Designing a nanobody against a stress responsive alpha-beta barrel domain protein

The target is a stress responsive alpha-beta barrel domain protein from Bacillota: MIQHIVMFKFKESANGKTKAENLREAKEKMMALKDQIPEIQEMEVHFAAEGAAPTNYDYILVSKFNNMEELAIYQKHPAHVAFGKFVTELREPDGRACMDYVL

The starting nanobody is: EVQLVESGGGVVQPGGSLRLSCAASGFSIRKNVMYWYRQAAGIERELIASISRGGDAFYVDSVKGRFTISRDNSENTMYLQMNSLRAEDTGLYYCAALVVRVEGGRYDADLYWGQGTLVTVSS

The two are predicted to dock like this:
Amino acid sequence: MIQHIVMFKFKESANGKTKAENLREAKEKMMALKDQIPEIQEMEVHFAAEGAAPTNYDYILVSKFNNMEELAIYQKHPAHVAFGKFVTELREPDGRACMDYVL
Amino acid sequence: EVQLVESGGGVVQPGGSLRLSCAASGFSIRKNVMYWYRQAAGIERELIASISRGGDAFYVDSVKGRFTISRDNSENTMYLQMNSLRAEDTGLYYCAALVVRVEGGRYDADLYWGQGTLVTVSS
């Protein structure tokens, strides 16, 4: 099993919406991928706790895949590519961190 | 190299059935995820069904219960059985594949598309 962890730092506003609005929309779009992409074994999205350090990330994806091949299939899925373009407009340019590890 | 060729499109009356085929070459459909997409006039191409390497099928709500995705690994061909067709099913149907490759010990995948086959549902 592969654990796929992604964190985003969002801009304070983007696309005419606040950070809070953009976080909710990004979570909805991300969770919709779970229905479309059967390679996703588990997927959770969470936001930063109120009162967390302001320099911390705002958004975390915690997801699980059978292996690195299926992770690659997920990452290149057209729906995921579209999500990636969408979230890039919302996050800081250097506001993405990712780690993949074996379970 | 990698090619996907759809066939089986045509004109059918509402309530009718069609079976689409997607013949693959240059890779094994058994080892890769296969997709069916549909494009109606004025709308972007949308995923309607997929089949995983393990044989798990996904369907969008609008086709669930009416369409069935399947594959024949010996013929390297994927199918879409479309039953109870409706006018809103009219569109260009594409097969697609994410073909996994390994380069330097790293996994990646490339998306390939067929040319599309037209389905028209009209009386």

The site is mostly helical. It takes in target M68, E69, E70, A72, I73, K76 and P78, with N66 and H77 in adjoining loops, and a second patch of helical D35 and Q36 followed by loop residues P38 and E39.

All structures and effects here are computed by comparing predicted interfaces, and none is measured. Numbering runs sequentially along each chain, without an antibody scheme. Every replacement is in the nanobody, and each mutant is built on and compared with the current lead, the best design so far.

A to Q at position 109 is predicted to bind far worse. This CDR3 alanine rests against target K76, and with glutamine the nanobody cannot be placed reliably. There may be room for little more than a methyl group.

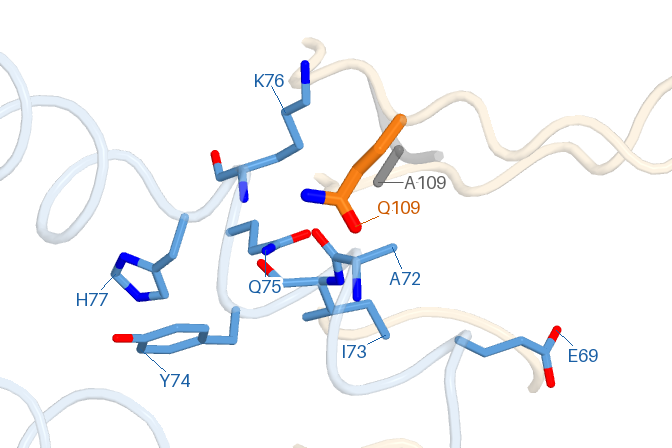
A to Q at position 109, laid onto the earlier pose near target K76, with the old side chain gray, the new one orange and target residues blue. Here and below, any dashes link polar atoms that lie close in one sampled model; the discussion ignores those that don't recur across predictions.

R to L at position 53, together with L to K at position 111, ranks far lower. The CDR2 arginine forms salt bridges with target E69 and E70, while the CDR3 leucine lies on target P78. No dependable complex emerges, and losing either the charge pairing or the nonpolar contact could be responsible.

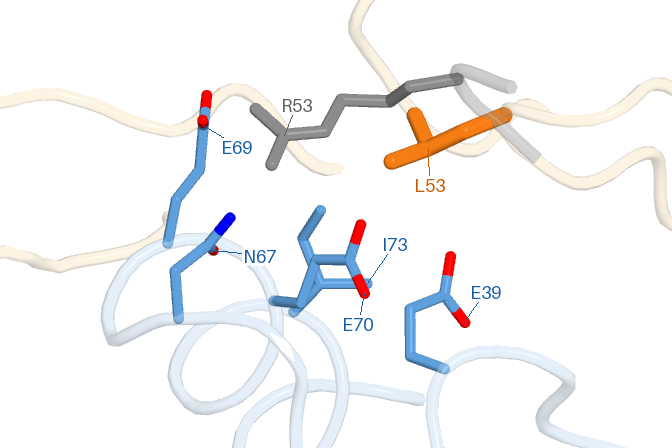
R to L at position 53, near target E69, E70 and I73.

For V to L at position 33, the predicted effect is negative. In CDR1, valine touches target I73, and leucine reaches E39 as well. Bringing a larger nonpolar group up to a carboxylate may be a poor trade.

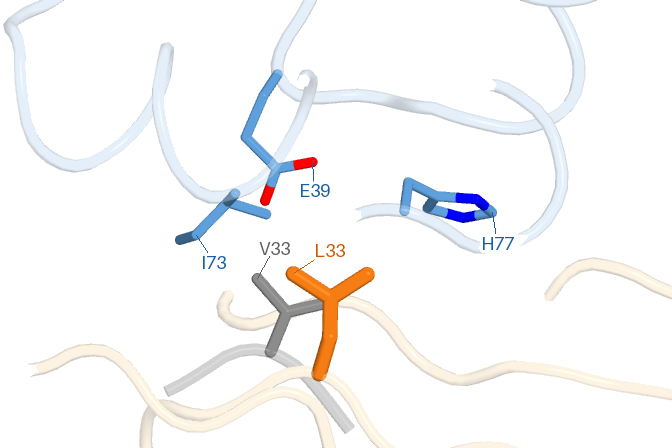
V to L at position 33, with target E39, I73 and H77.

The calculation strongly disfavors V to N at position 100 combined with D to W at position 108. In the current lead, these CDR3 residues supply packing against target E69 and I73 and a salt bridge to K76, respectively. The mutant has no well-defined binding mode, and the two effects cannot be separated.

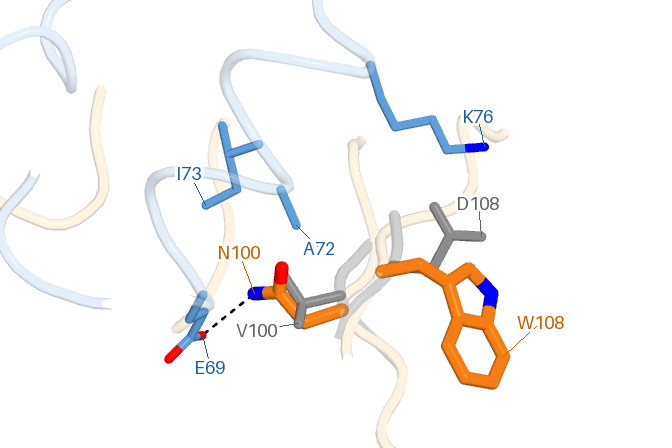
V to N at position 100 and D to W at position 108, near target E69, I73 and K76.

Y to W at position 107 is predicted to bind better, and this mutant becomes the current lead. Both CDR3 rings lie against target M68 and E69, but the broader indole plausibly covers the methionine and the glutamate's carbon chain more fully. Elsewhere, binder D56 gains contact with target P38, and binder V100 loses target E69.

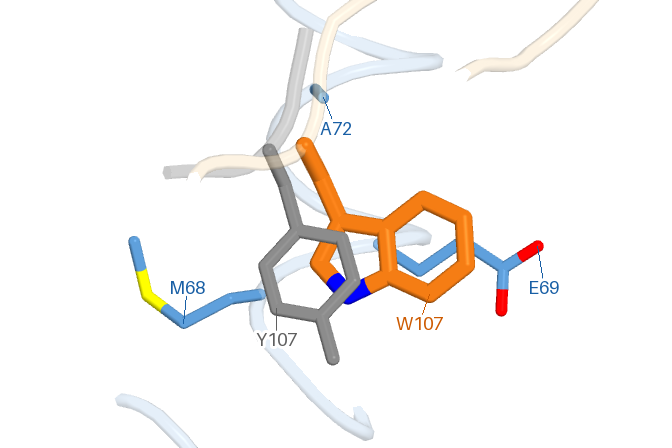
Y to W at position 107, beside target M68, E69 and A72.

With D to F at position 108, the design ranks lower. The salt bridge to target K76 gives way to a glancing contact with target A72, so the ring seems to offer little in return for the lost charge.

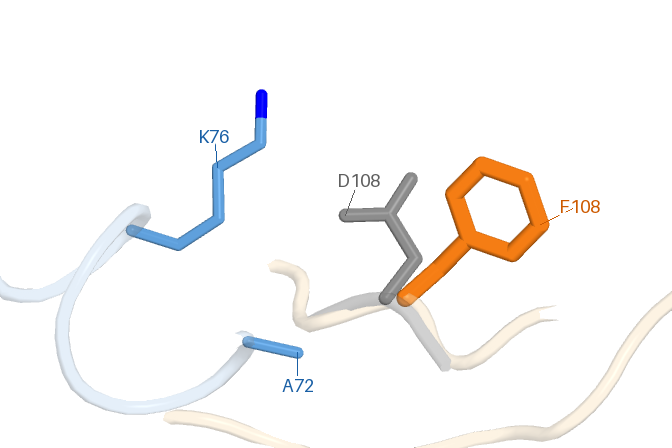
D to F at position 108, with target A72 and K76.

Pairing W to N at position 107 with D to W at position 108 has a large negative predicted effect. The mutant gives up both the ring on target M68 and E69 and the acidic partner of target K76, and its placement becomes uncertain. Either loss could matter.

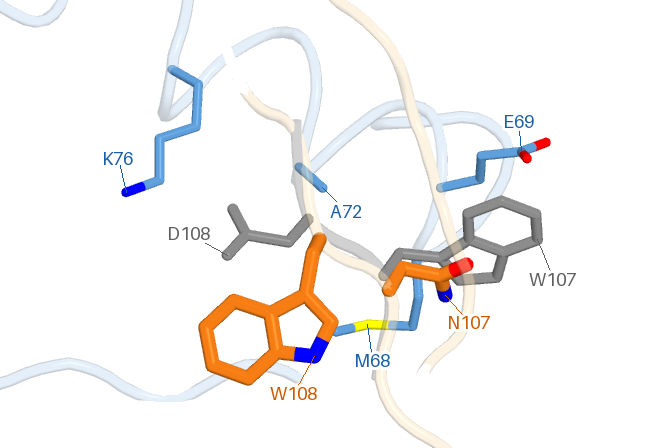
W to N at position 107 and D to W at position 108, near target M68, E69 and K76.

S to Y at position 52 is strongly disfavored by the calculation. The small CDR2 serine sits against target P38, whereas tyrosine yields no convincing complex. The ring is probably too bulky for so close an approach.

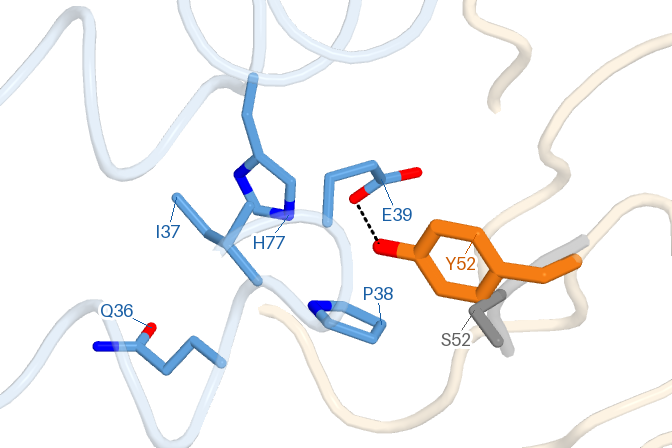
S to Y at position 52, near target Q36, P38 and E39.

The mutant with L to W at position 98 ranks far lower. This CDR3 leucine nestles against target I73 and K76, a natural setting for an aliphatic side chain. Tryptophan leaves the docking unresolved, perhaps because it overfills the space.

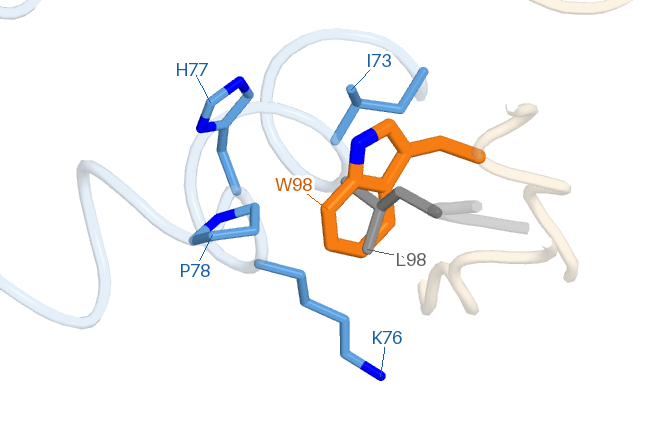
L to W at position 98, with target I73, K76, H77 and P78.

V to I at position 33 plus F to R at position 58 is predicted to bind far worse. Isoleucine settles on target E39 and I73, which valine only grazes in the current lead. In CDR2, arginine trades phenylalanine's contacts with target D35 and Q36 for P38, and binder S52 and D56 lose that proline. This disruption may outweigh binder V100 regaining target E69, though neither replacement is tested alone.

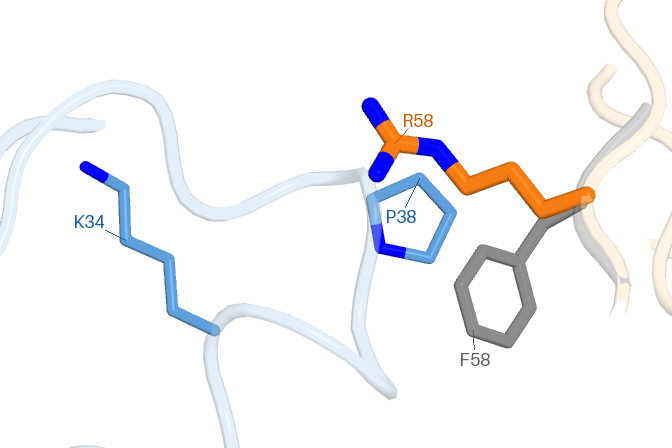
F to R at position 58, with the old binder laid onto the new pose near target K34 and P38.

G to R at position 54 is favored by the calculation and is carried forward. Glycine has no consistent target contact, while arginine forms a salt bridge with target E70 and a hydrogen bond to the backbone of P38. A long, positive side chain in CDR2 appears to suit this acidic edge, even though binder Y37 loses target P78.

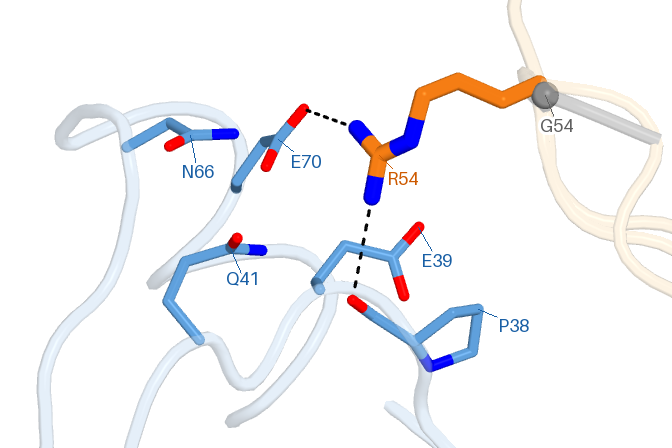
G to R at position 54, near target P38, E39 and E70.

For V to W at position 100, the predicted effect is strongly negative. Valine makes a compact hydrophobic contact with target I73. With tryptophan no trustworthy arrangement is found, which suggests limited room.

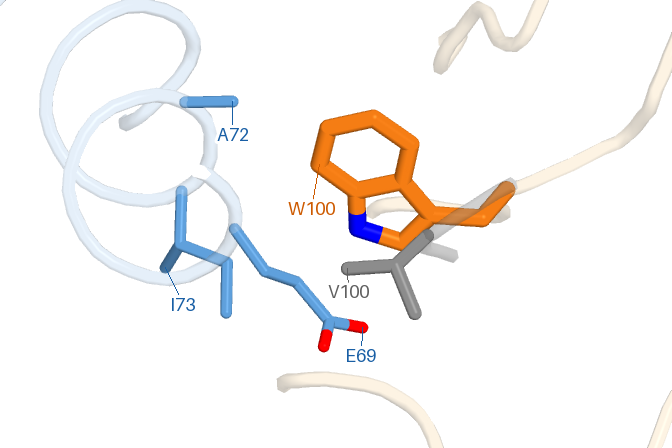
V to W at position 100, with target E69, A72 and I73.

L to I at position 98 ranks far lower. Isoleucine keeps target I73 and K76 and adds H77, and binder V33, Y37 and V100 gain packing. However, binder Y35 loses a hydrogen bond to target H77, binder D108 its salt bridge to K76, and binder D56 its contact with P38. Branching nearer the backbone may shift the interface enough to spoil these pairings.

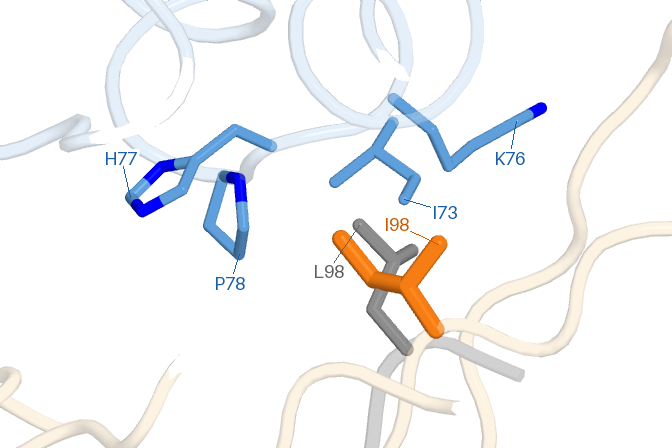
L to I at position 98, beside target I73, K76 and H77.

F to I at position 58 is predicted to bind worse. Isoleucine retains target Q36 and adds P38, while binder Y37 regains target P78 and binder Y35 loses its hydrogen bond to H77. A flat ring may suit the glutamine better than a branched chain does.

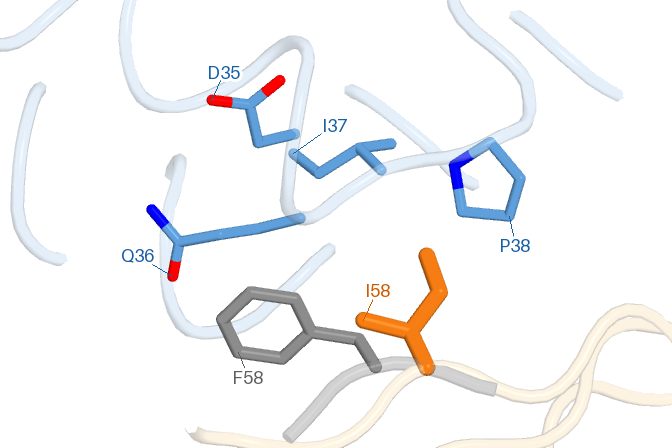
F to I at position 58, near target D35, Q36 and P38.

The calculation disfavors F to H at position 58. Histidine still meets target Q36, with the same changes at binder Y35 and Y37 as in the preceding mutant. A ring alone is apparently insufficient, and its size or hydrophobicity may count.

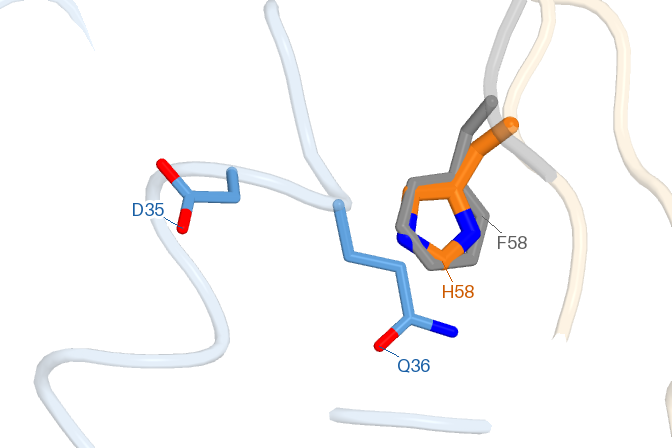
F to H at position 58, with target D35 and Q36.

V to E at position 100 has a large negative predicted effect. The contact with target I73 disappears, and glutamate finds no lasting partner. Binder Y35 and R54 lose their hydrogen bonds and binder A109 leaves target K76, although binder V33 and Y37 gain packing. An acid is probably unwelcome near nonpolar I73 and acidic E69 on the target.

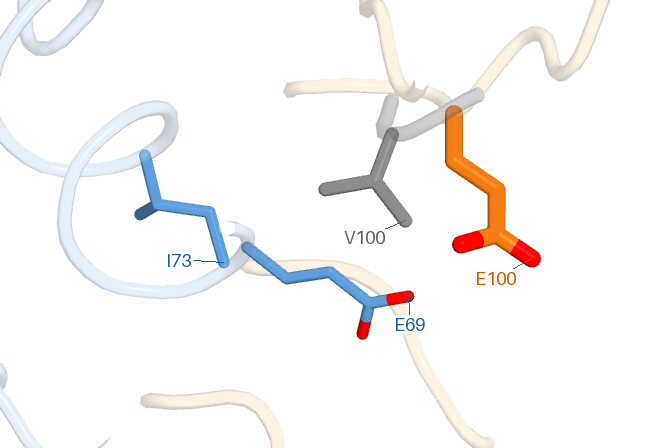
V to E at position 100, beside target E69 and I73.

D to I at position 56 together with F to W at position 58 ranks higher, and both enter the current lead. The partners stay the same: target P38 for position 56 and target Q36 for position 58. Isoleucine may match the nonpolar proline better, and tryptophan may offer the glutamine a wider face, but neither can be credited separately.

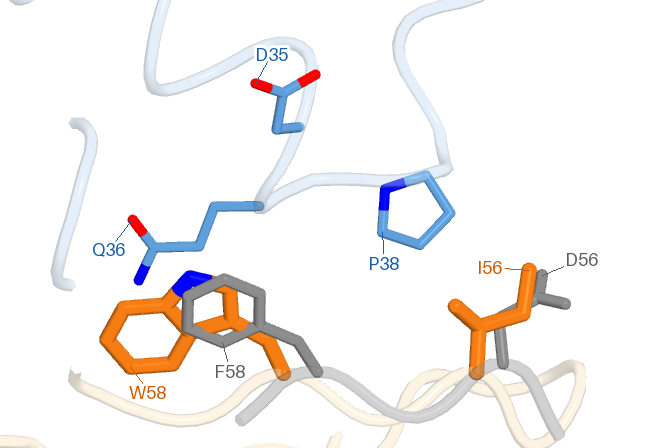
D to I at position 56 and F to W at position 58, with target D35, Q36 and P38.

With Y to W at position 35, the nanobody is predicted to bind far worse. In CDR1, tryptophan keeps tyrosine's packing against target H77 and P78 and makes a hydrogen bond to H77. Binder V33, R53 and W58 also gain contacts, while binder S52 loses target P38. The contacts do not explain so large a drop.

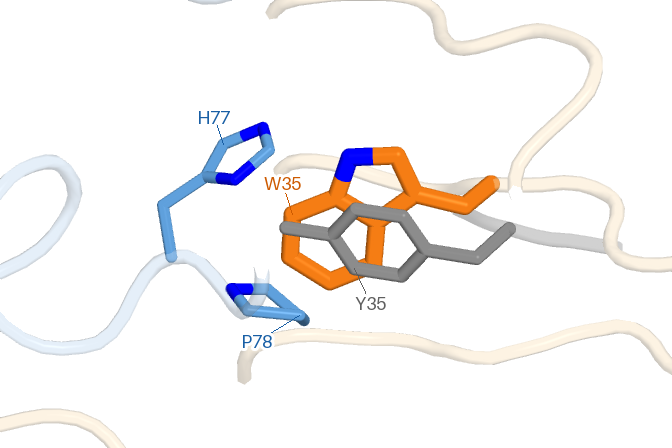
Y to W at position 35, beside target H77 and P78.

Y to P at position 35 combined with I to V at position 56 is disfavored by the calculation. Proline only brushes target P78, where tyrosine covers both H77 and P78. Valine keeps target P38, and binder V33 picks up target H77. Losing the aromatic ring is a plausible cause, but the smaller side chain at position 56 could contribute.

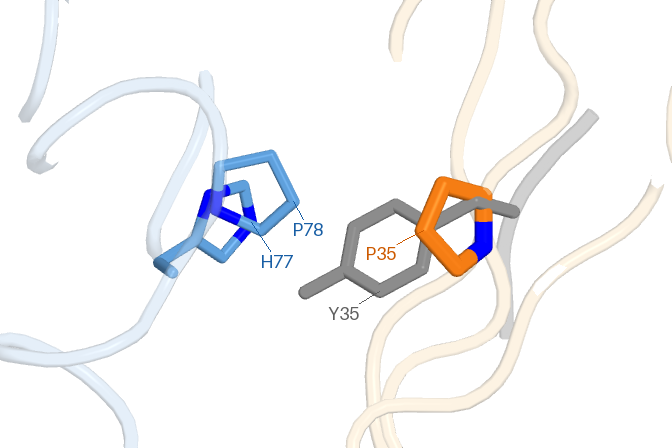
Y to P at position 35, with target H77 and P78.

The best design overall carries G to R at position 54, D to I at position 56, F to W at position 58 and Y to W at position 107. It ranks far higher than the start, and its interface is predicted with confidence.

Its sequence is: EVQLVESGGGVVQPGGSLRLSCAASGFSIRKNVMYWYRQAAGIERELIASISRRGIAWYVDSVKGRFTISRDNSENTMYLQMNSLRAEDTGLYYCAALVVRVEGGRWDADLYWGQGTLVTVSS

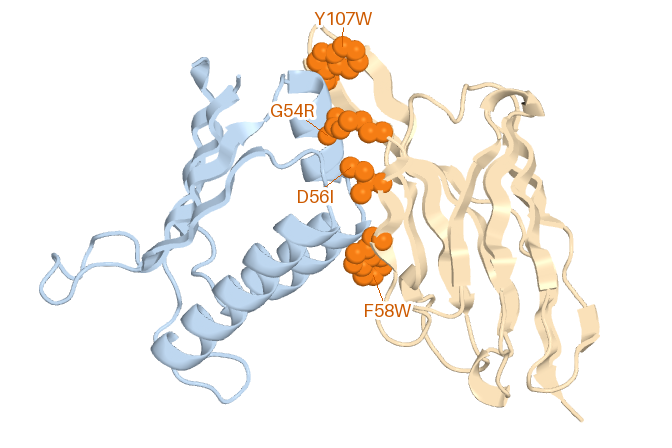
The whole final complex, with the target pale blue, the binder pale orange and side chains that differ from the start as orange spheres.

Against this target, the predictions favor matched charges around a closely fitted nonpolar center. Binder R53 and R54 pair with target E69 and E70, and binder D108 with target K76. The center prefers modest aliphatic side chains: binder L98 on target I73 and K76, binder V100 on I73, and binder A109 on K76. Binder Y35 covers target H77 and P78, with binder L111 also on that proline.

Large rings are favored in particular places, with binder W107 on target M68 and E69 and, in combination with I56, binder W58 on target Q36. Target P38 is met by the binder's small S52 and nonpolar I56. The predictions argue against extra bulk at binder positions 33, 35, 52, 98, 100 and 109, isoleucine at 98, an acid at 100, smaller residues at 58 and removing the charge at 108. They also caution against judging a replacement by added packing alone, since several mutants gain packing, lose a hydrogen bond or salt bridge, and rank lower.